# Shaping a nanobody around a leucine on HPr

A leucine on one helix of the target sat at the centre of this modelled interface, ringed by nanobody side chains. The target was an HPr family phosphocarrier protein from Alicyclobacillus fastidiosus. All structures and binding effects described here were computed, not measured.

Target sequence: MFRKKVTVHETSLTHQEASQIVREAHRFSSDIYIEKGNKTASAKSVLGLIALMISPGETVTVAASGTDAGLAVQSISTLLEK

Starting nanobody: QVQLVETGGGSVQAGDSLTLSCAASERISSFNVIGWYRQVPGKEREPVAALFIESGSTNYADSVEGRFTISRDNAKNTMYLRMSSLKPEDTAVYYCAASRLYGDLLEEFYWGQGTQVTVSS

The predicted pose of the binder on its target:
Amino acid sequence: MFRKKVTVHETSLTHQEASQIVREAHRFSSDIYIEKGNKTASAKSVLGLIALMISPGETVTVAASGTDAGLAVQSISTLLEK
Amino acid sequence: QVQLVETGGGSVQAGDSLTLSCAASERISSFNVIGWYRQVPGKEREPVAALFIESGSTNYADSVEGRFTISRDNAKNTMYLRMSSLKPEDTAVYYCAASRLYGDLLEEFYWGQGTQVTVSS
């Protein structure tokens, strides 16, 4: 399991922003999750990501497991930080 | 196909309480996440409350934290939104939503038809 803490730059995830993350996550075979406190959503679930209700400047954790998990964590983290 | 049907909307005054219900045609436990969204004309739907099925964790928009409560009754296949201390800014069409994720490949989304909540000052 690879994990990285990320400070989210933008406003709350909209449907369009969540879809962008999901499209990127599908490039990887790893299971990818975003964690906010005790709440966890798959980075491959648009509704799950929106349900986290991430606020601007919040810190979340990107976690992944699988053969490409390190690359997956880095790629998703970069999207969230933009 | 899963069907979601909202009931319980209506017109109330500021400070009142209202409970919305959403009946599902399948077991609530079959979803990964369920929730309530709302839409004001001219704006995108925004999340209000969510419940992550596996963990039981709940999440709320900052604007409703402490006033709204999401819950479910698995025996009745129904989710609820209890809204208290209602404000005119809570006026919107409220939608229940549910999703199910099948491995890495497919997310199924389901939305209700919406129910109007109007809060007068």

Residues are numbered sequentially along each chain, not by an antibody scheme. That leucine, target Leu47, touched the binder's Val33, Tyr37, Ser99, Phe109 and Trp111. Nearby, binder Phe52 lay against target Lys39, Ala51 and Leu52. Binder Asn59 and Glu107 hydrogen-bonded to the target backbone at opposite ends of the helix, and binder Asp104 formed a salt bridge with target Lys44.

Each mutant was built from and compared with the current lead, initially the starting nanobody.

## S99T and L101T

Two CDR3 residues became threonine: Ser99, which rested on target Leu47, and Leu101, which grazed target Ser42, Lys44 and Ser45. Predicted binding was far weaker, and no reliable pose emerged. A branched side chain may have crowded the central leucine, though either substitution could have been responsible.

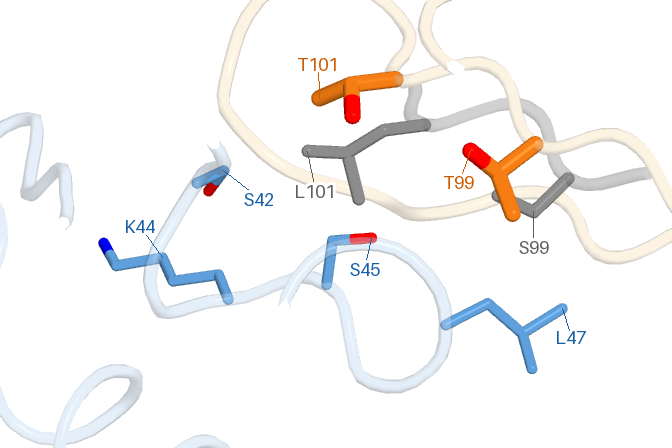
S99T and L101T near target Ser42, Lys44, Ser45 and Leu47, with old side chains in gray, new ones in orange and target residues in blue. The close-ups each come from a single predicted structure, whose polar contacts are dashed; a bond that most other predictions lack is treated as absent in the text.

## F52E and A97F

F52E put an acid in place of the CDR2 ring covering target Lys39, Ala51 and Leu52, while A97F enlarged a residue at the edge of target Leu47. The result was a large predicted loss. The binder could not be placed with confidence, perhaps because a charge suited that largely nonpolar patch poorly, or because the new phenylalanine lacked room.

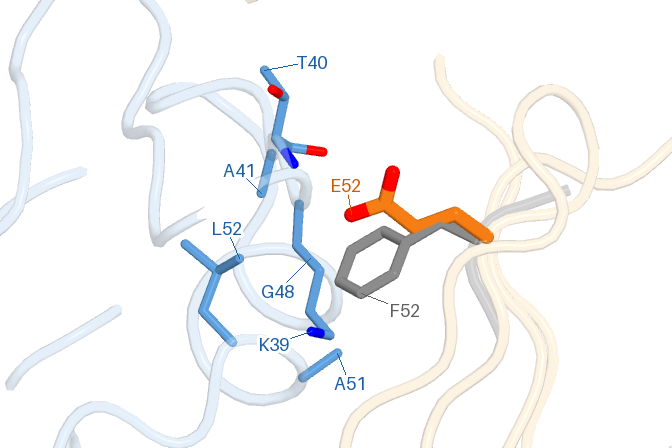
F52E laid onto the lead's pose, near target Lys39, Ala51 and Leu52.

## N59Q, S99P and D104G

Binder Asn59 had bonded to the backbone of target Ala51 and Leu52, binder Ser99 had met target Leu47, and binder Asp104 had engaged target His26 and Lys44. Replacing all three made predicted binding much weaker and left the pose uncertain. A longer amide could have misaligned the hydrogen bonds, while proline and glycine could have reshaped CDR3.

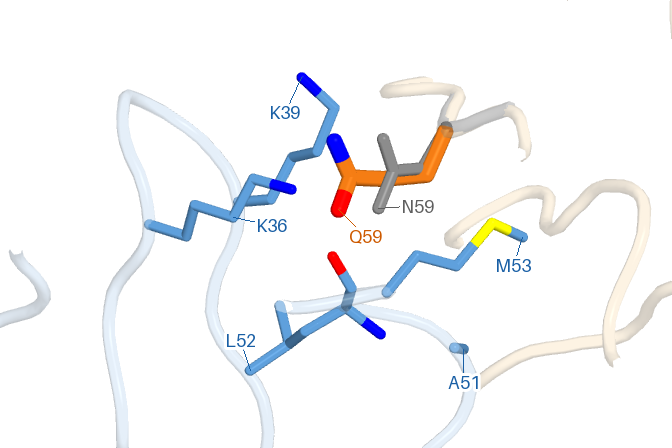
N59Q laid onto the lead's pose, near target Lys39, Ala51 and Leu52.

## F52I, S99D and F109Y

This mutant replaced the ring over target Lys39, Ala51 and Leu52, along with two residues touching target Leu47. Predicted binding was weaker.

Binder Ile52 only brushed target Thr40. Binder Asp99 and Asn32 gained hydrogen bonds to target Ser45, and binder Tyr109 reached target Val46 as well as Leu47. However, binder Glu107 lost its bonds to target Ser45 and the Leu47 backbone. The new contacts apparently did not repay those given up.

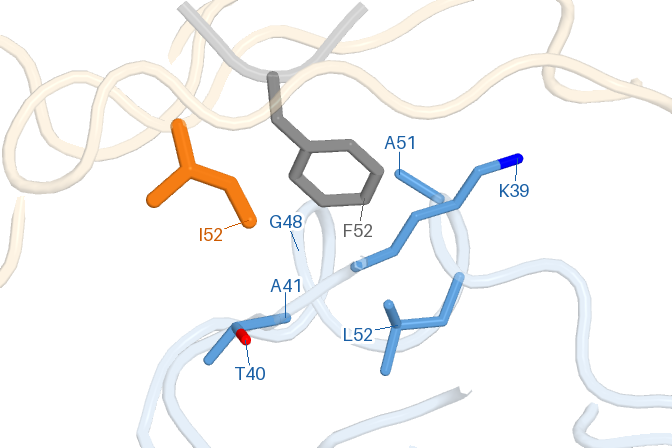
F52I beside target Lys39, Thr40, Ala51 and Leu52.

## S57D, L105F and F109Y

Binder Ser57 had skimmed target Asn38 and Lys39, binder Leu105 had grazed target His26, and binder Phe109 had leaned on target Leu47. Predicted binding was essentially unchanged, so the lead stayed. The new aspartate met target Lys39 and the tyrosine added target Val46, while binder Val33 loosened from target Leu47. These small shifts may have cancelled out.

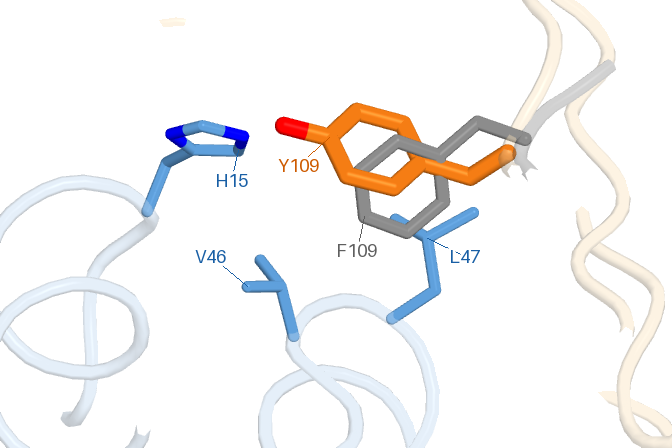
F109Y beside target His15, Val46 and Leu47.

## S57R and N59D

In CDR2, arginine replaced the serine bordering target Asn38 and Lys39, and aspartate replaced the asparagine bonded to target Ala51 and Leu52. A large predicted loss followed, with no dependable pose. Aspartate cannot donate hydrogen bonds to backbone carbonyls as asparagine can, and arginine may have been repelled by target Lys39.

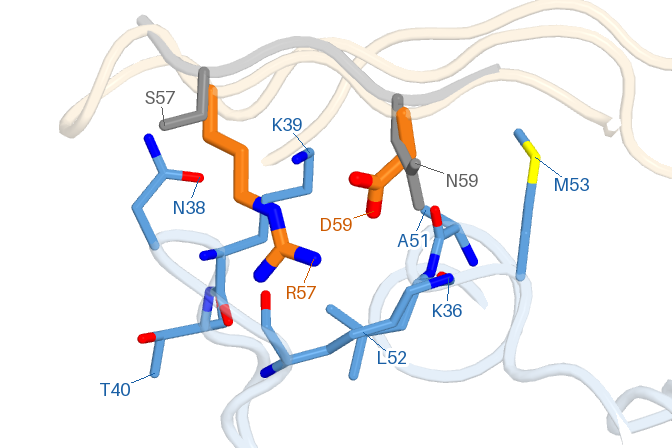
N59D and S57R laid onto the lead's pose, near target Asn38, Lys39, Ala51 and Leu52.

## N59W and E107M

Binder Asn59 had held one end of the target helix, and binder Glu107 the other, through target Ser45 and the backbone of target Val46 and Leu47. With tryptophan and methionine in their places, predicted binding was far weaker. No convincing arrangement emerged, probably because neither side chain could reproduce those hydrogen bonds.

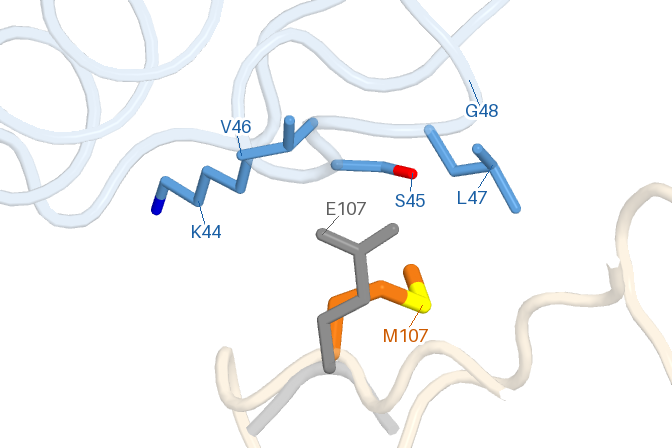
E107M laid onto the lead's pose, near target Ser45, Val46 and Leu47.

## S57A and A98L

Both original residues had made only glancing contacts, the serine with target Asn38 and Lys39 and the alanine with target Leu47. Predicted binding was stronger, and this mutant became the current lead.

Binder Ala57 settled against target Asn38, binder Leu98 remained peripheral, and binder Val33 eased off target Leu47. Shedding the serine hydroxyl may have allowed a closer fit, but the two substitutions were not separated here.

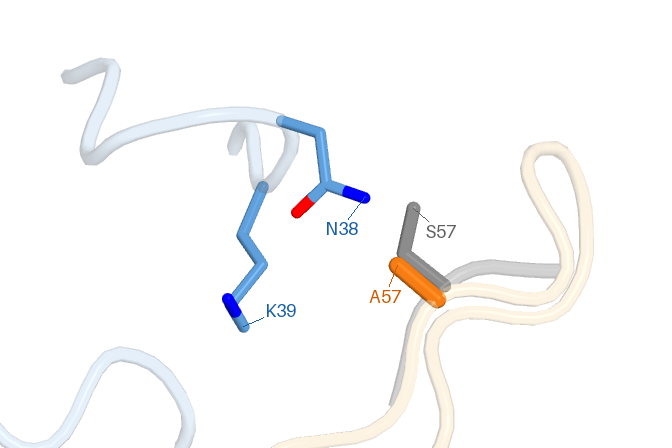
S57A beside target Asn38 and Lys39.

## L106K and F109Y

In CDR3, Leu106 had no consistent contact with the target, whereas Phe109 sat on target Leu47. The pair brought a predicted gain and was carried forward.

Binder Lys106 made no lasting contact either, and binder Tyr109 stayed on the same leucine, so the contacts did not explain the gain. More polar side chains may simply have suited partly exposed positions.

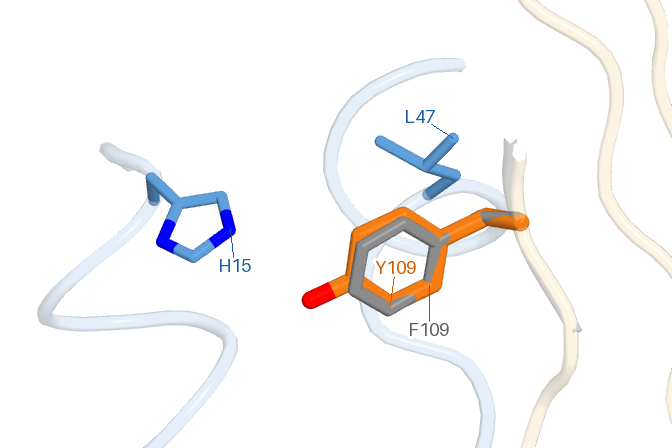
F109Y beside target His15 and Leu47.

## N32D and L105G

Asn32 in CDR1 had no regular target partner, and Leu105 in CDR3 only brushed target His26. Predicted binding weakened. The glycine lay at the fringe of target His26 and Lys44, binder Asn59 gained contact with target Met53, and binder Asp104 lost its salt bridge. That loss, a looser loop or the new CDR1 charge could have contributed.

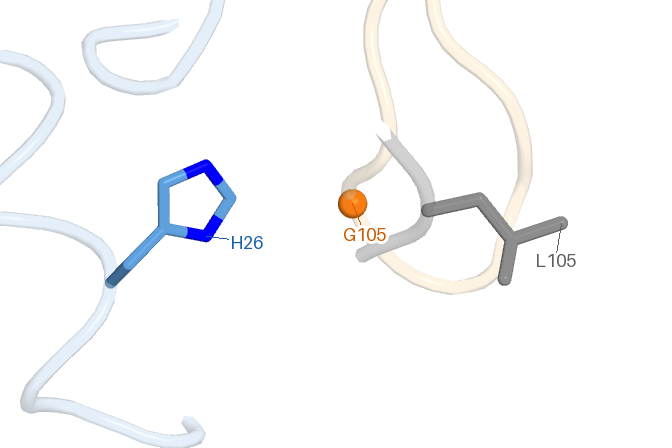
L105G beside target His26.

## S55D and S99A

Two binder serines were replaced, Ser55 at the margin of target Asn38 and Ser99 against target Leu47. The predicted loss was large, and the pose was unresolved. Alanine could hardly have crowded the site, so the hydroxyl of binder Ser99 may have mattered, unless the added acid caused the damage.

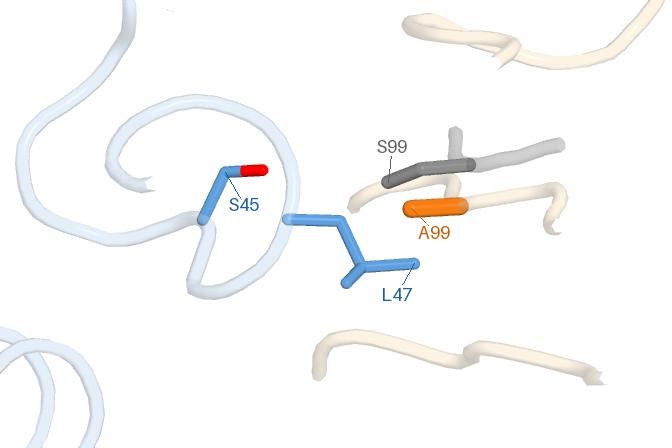
S99A beside target Ser45 and Leu47.

## F52W, L105Y and E107Y

Large aromatics replaced the ring over target Ala51 and Leu52, the leucine near target His26 and the glutamate bonded to target Ser45, Val46 and Leu47. Predicted binding fell sharply, without a trustworthy pose. Tyrosine probably could not mimic a carboxylate accepting several hydrogen bonds, and tryptophan may have been too bulky.

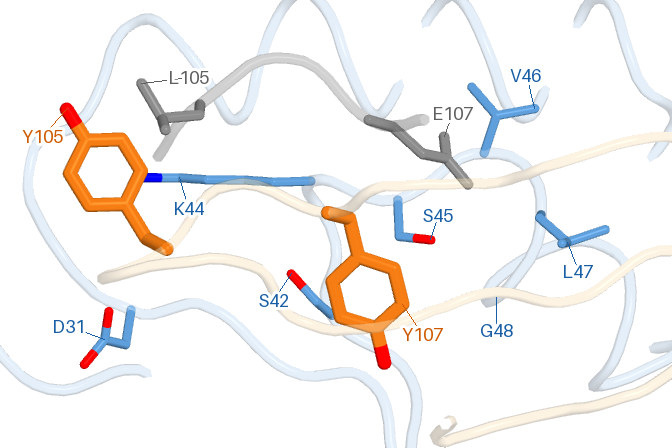
E107Y and L105Y near target Asp31, Lys44, Ser45, Val46 and Leu47.

## I34V, F52L and A57N

In the current lead, Ile34 had no persistent target contact, Phe52 covered target Lys39, Ala51 and Leu52, and binder Ala57 lightly touched target Asn38 and Lys39. This mutant's predicted binding was much weaker.

Binder Asn57 bonded to the backbone of target Asn38 and met target Lys39, but binder Leu52 only skimmed the surface. Losing the ring's broad face likely outweighed the new bond.

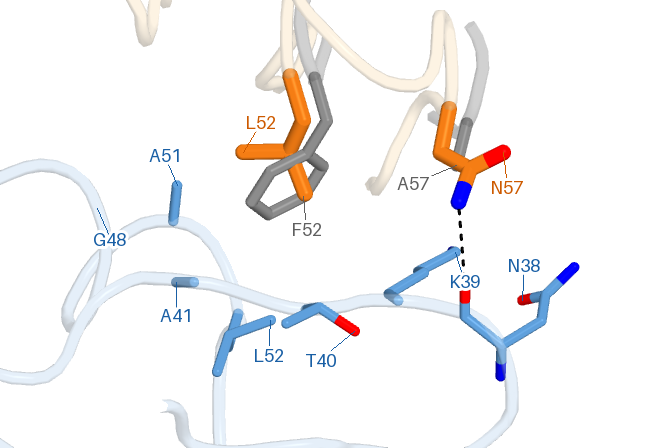
F52L and A57N near target Asn38, Lys39, Thr40 and Ala51.

## F52L and S99I

Leucine again replaced the ring over target Lys39, Ala51 and Leu52, now with isoleucine replacing the serine on target Leu47. The outcome was a large predicted loss. The binder adopted a different pose, with its Leu52 on target Leu47 and Ala51 and its Ile99 on target Ile50. The original fit apparently could not accommodate this redistribution of bulk.

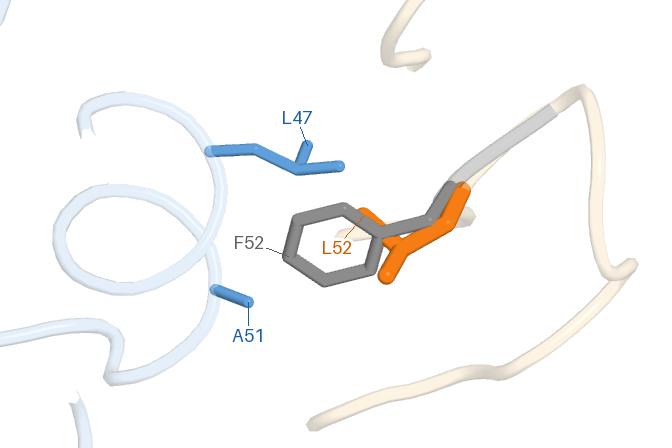
F52L near target Leu47 and Ala51, with the old binder laid onto the new pose.

## L98A, Y102D and L105G

These CDR3 residues had touched little: Leu98 grazed target Leu47, Tyr102 had no steady partner, and Leu105 grazed target His26. Predicted binding strengthened, making this the current lead, with position 98 restored to alanine.

None of the new residues made close contact, and binder Asp104 lost its salt bridge to target Lys44, leaving the gain unexplained by contacts. L105G and the same broken bridge had accompanied a predicted loss alongside N32D, suggesting that neither alone decided the outcome.

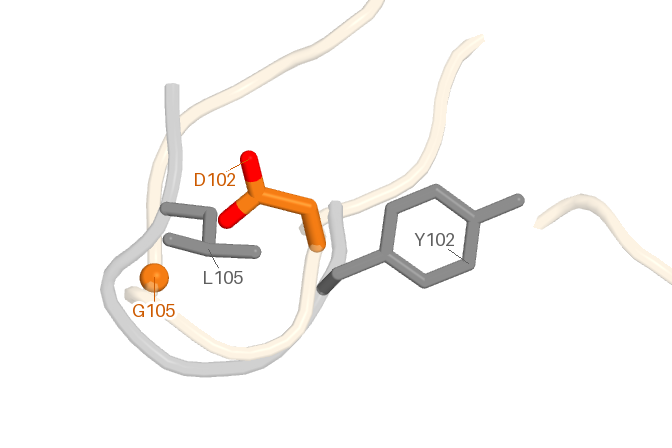
L105G and Y102D, with no target residue close enough to be drawn.

## V33A and A50R

V33A trimmed a residue bordering target Leu47, Gly48 and Ala51, while A50R replaced a methyl group pressed against target Ala51. Predicted binding was far weaker, and the binder found no well-defined placement. A long, charged arginine probably did not fit so close to the helix, although V33A may have contributed.

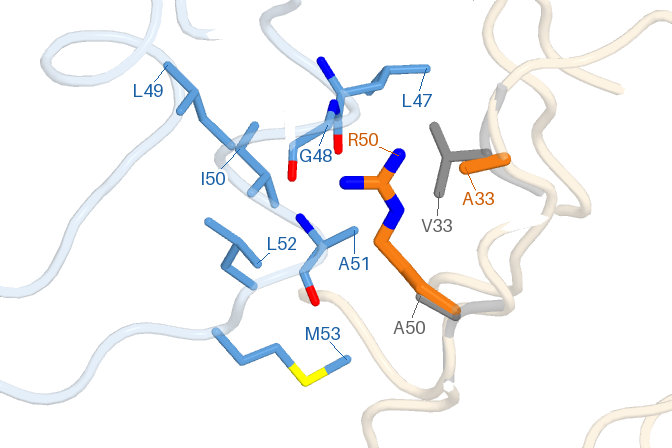
A50R and V33A laid onto the lead's pose, near target Leu47, Gly48 and Ala51.

## F52L, A57S and G105E

Binder Phe52 now covered target Lys39, Thr40, Ala51 and Leu52, binder Ala57 met target Asn38, and binder Gly105 skirted target His26 and Lys44. Changing them produced a large predicted loss.

The glutamate formed a salt bridge with target Lys44 but approached the like charge of target Asp31. The serine met target Lys39, which also gained hydrogen bonds. Yet binder Leu52 made only faint contacts, and binder Asn59 lost one backbone bond. Extra polar contacts again seemed a poor exchange for the ring.

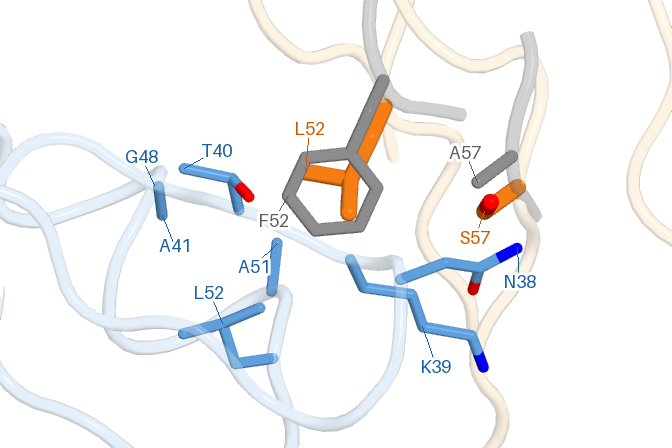
F52L and A57S near target Asn38, Lys39, Thr40, Ala51 and Leu52.

## V33I and A57R

Two binder side chains grew: Val33, at the edge of target Leu47, Gly48 and Ala51, and Ala57, against target Asn38. Predicted binding was weaker. The isoleucine reached target Gly48 and the arginine still met target Asn38, so the contacts offered no clear cause. Positive charge near target Lys39 was one possibility.

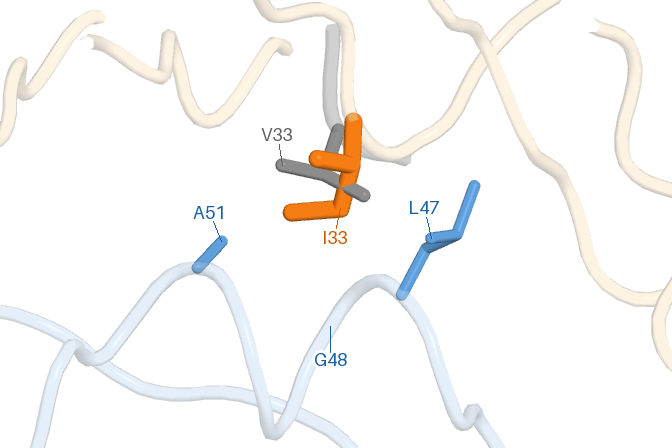
V33I beside target Leu47, Gly48 and Ala51.

## The final design: S57A, Y102D, L105G, L106K and F109Y

The best design was the lead established by L98A, Y102D and L105G. It carried five net substitutions, and its predicted binding was far stronger than the starting nanobody's, with a confidently modelled interface.

Final sequence: QVQLVETGGGSVQAGDSLTLSCAASERISSFNVIGWYRQVPGKEREPVAALFIESGATNYADSVEGRFTISRDNAKNTMYLRMSSLKPEDTAVYYCAASRLDGDGKEEYYWGQGTQVTVSS

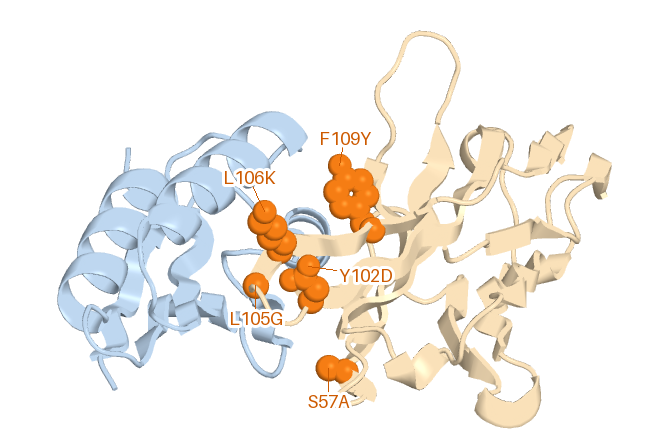
The final complex, with the target in pale blue, the binder in pale orange and side chains that differ from the start as orange spheres.

## What this target wants from a binder

The predictions favored a close, largely nonpolar cover for the target helix. Binder Ser99, Tyr109 and Trp111 surrounded target Leu47, framework Tyr37 and Pro47 covered target Ile50, and the binder's small Ala50 met target Ala51. Binder Phe52 spread across target Lys39, Thr40, Ala51 and Leu52. Every mutant that replaced binder Phe52 or Ser99 showed a predicted loss, though each carried other substitutions too.

They also favored a matched polar group at each end of the helix: the short amide of binder Asn59 for the backbone of target Ala51 and Leu52, and the carboxylate of binder Glu107 for target Ser45 and the adjoining backbone.

Predicted gains came mostly around the rim, in combinations that left the binder with alanine at 57, tyrosine at 109 and fewer hydrophobic side chains at 102, 105 and 106. The salt bridge to target Lys44 appeared dispensable. The predictions argued against arginine at binder position 50 or 57, and against trading the phenylalanine ring or the hydrogen bonds at the helix ends for new contacts elsewhere.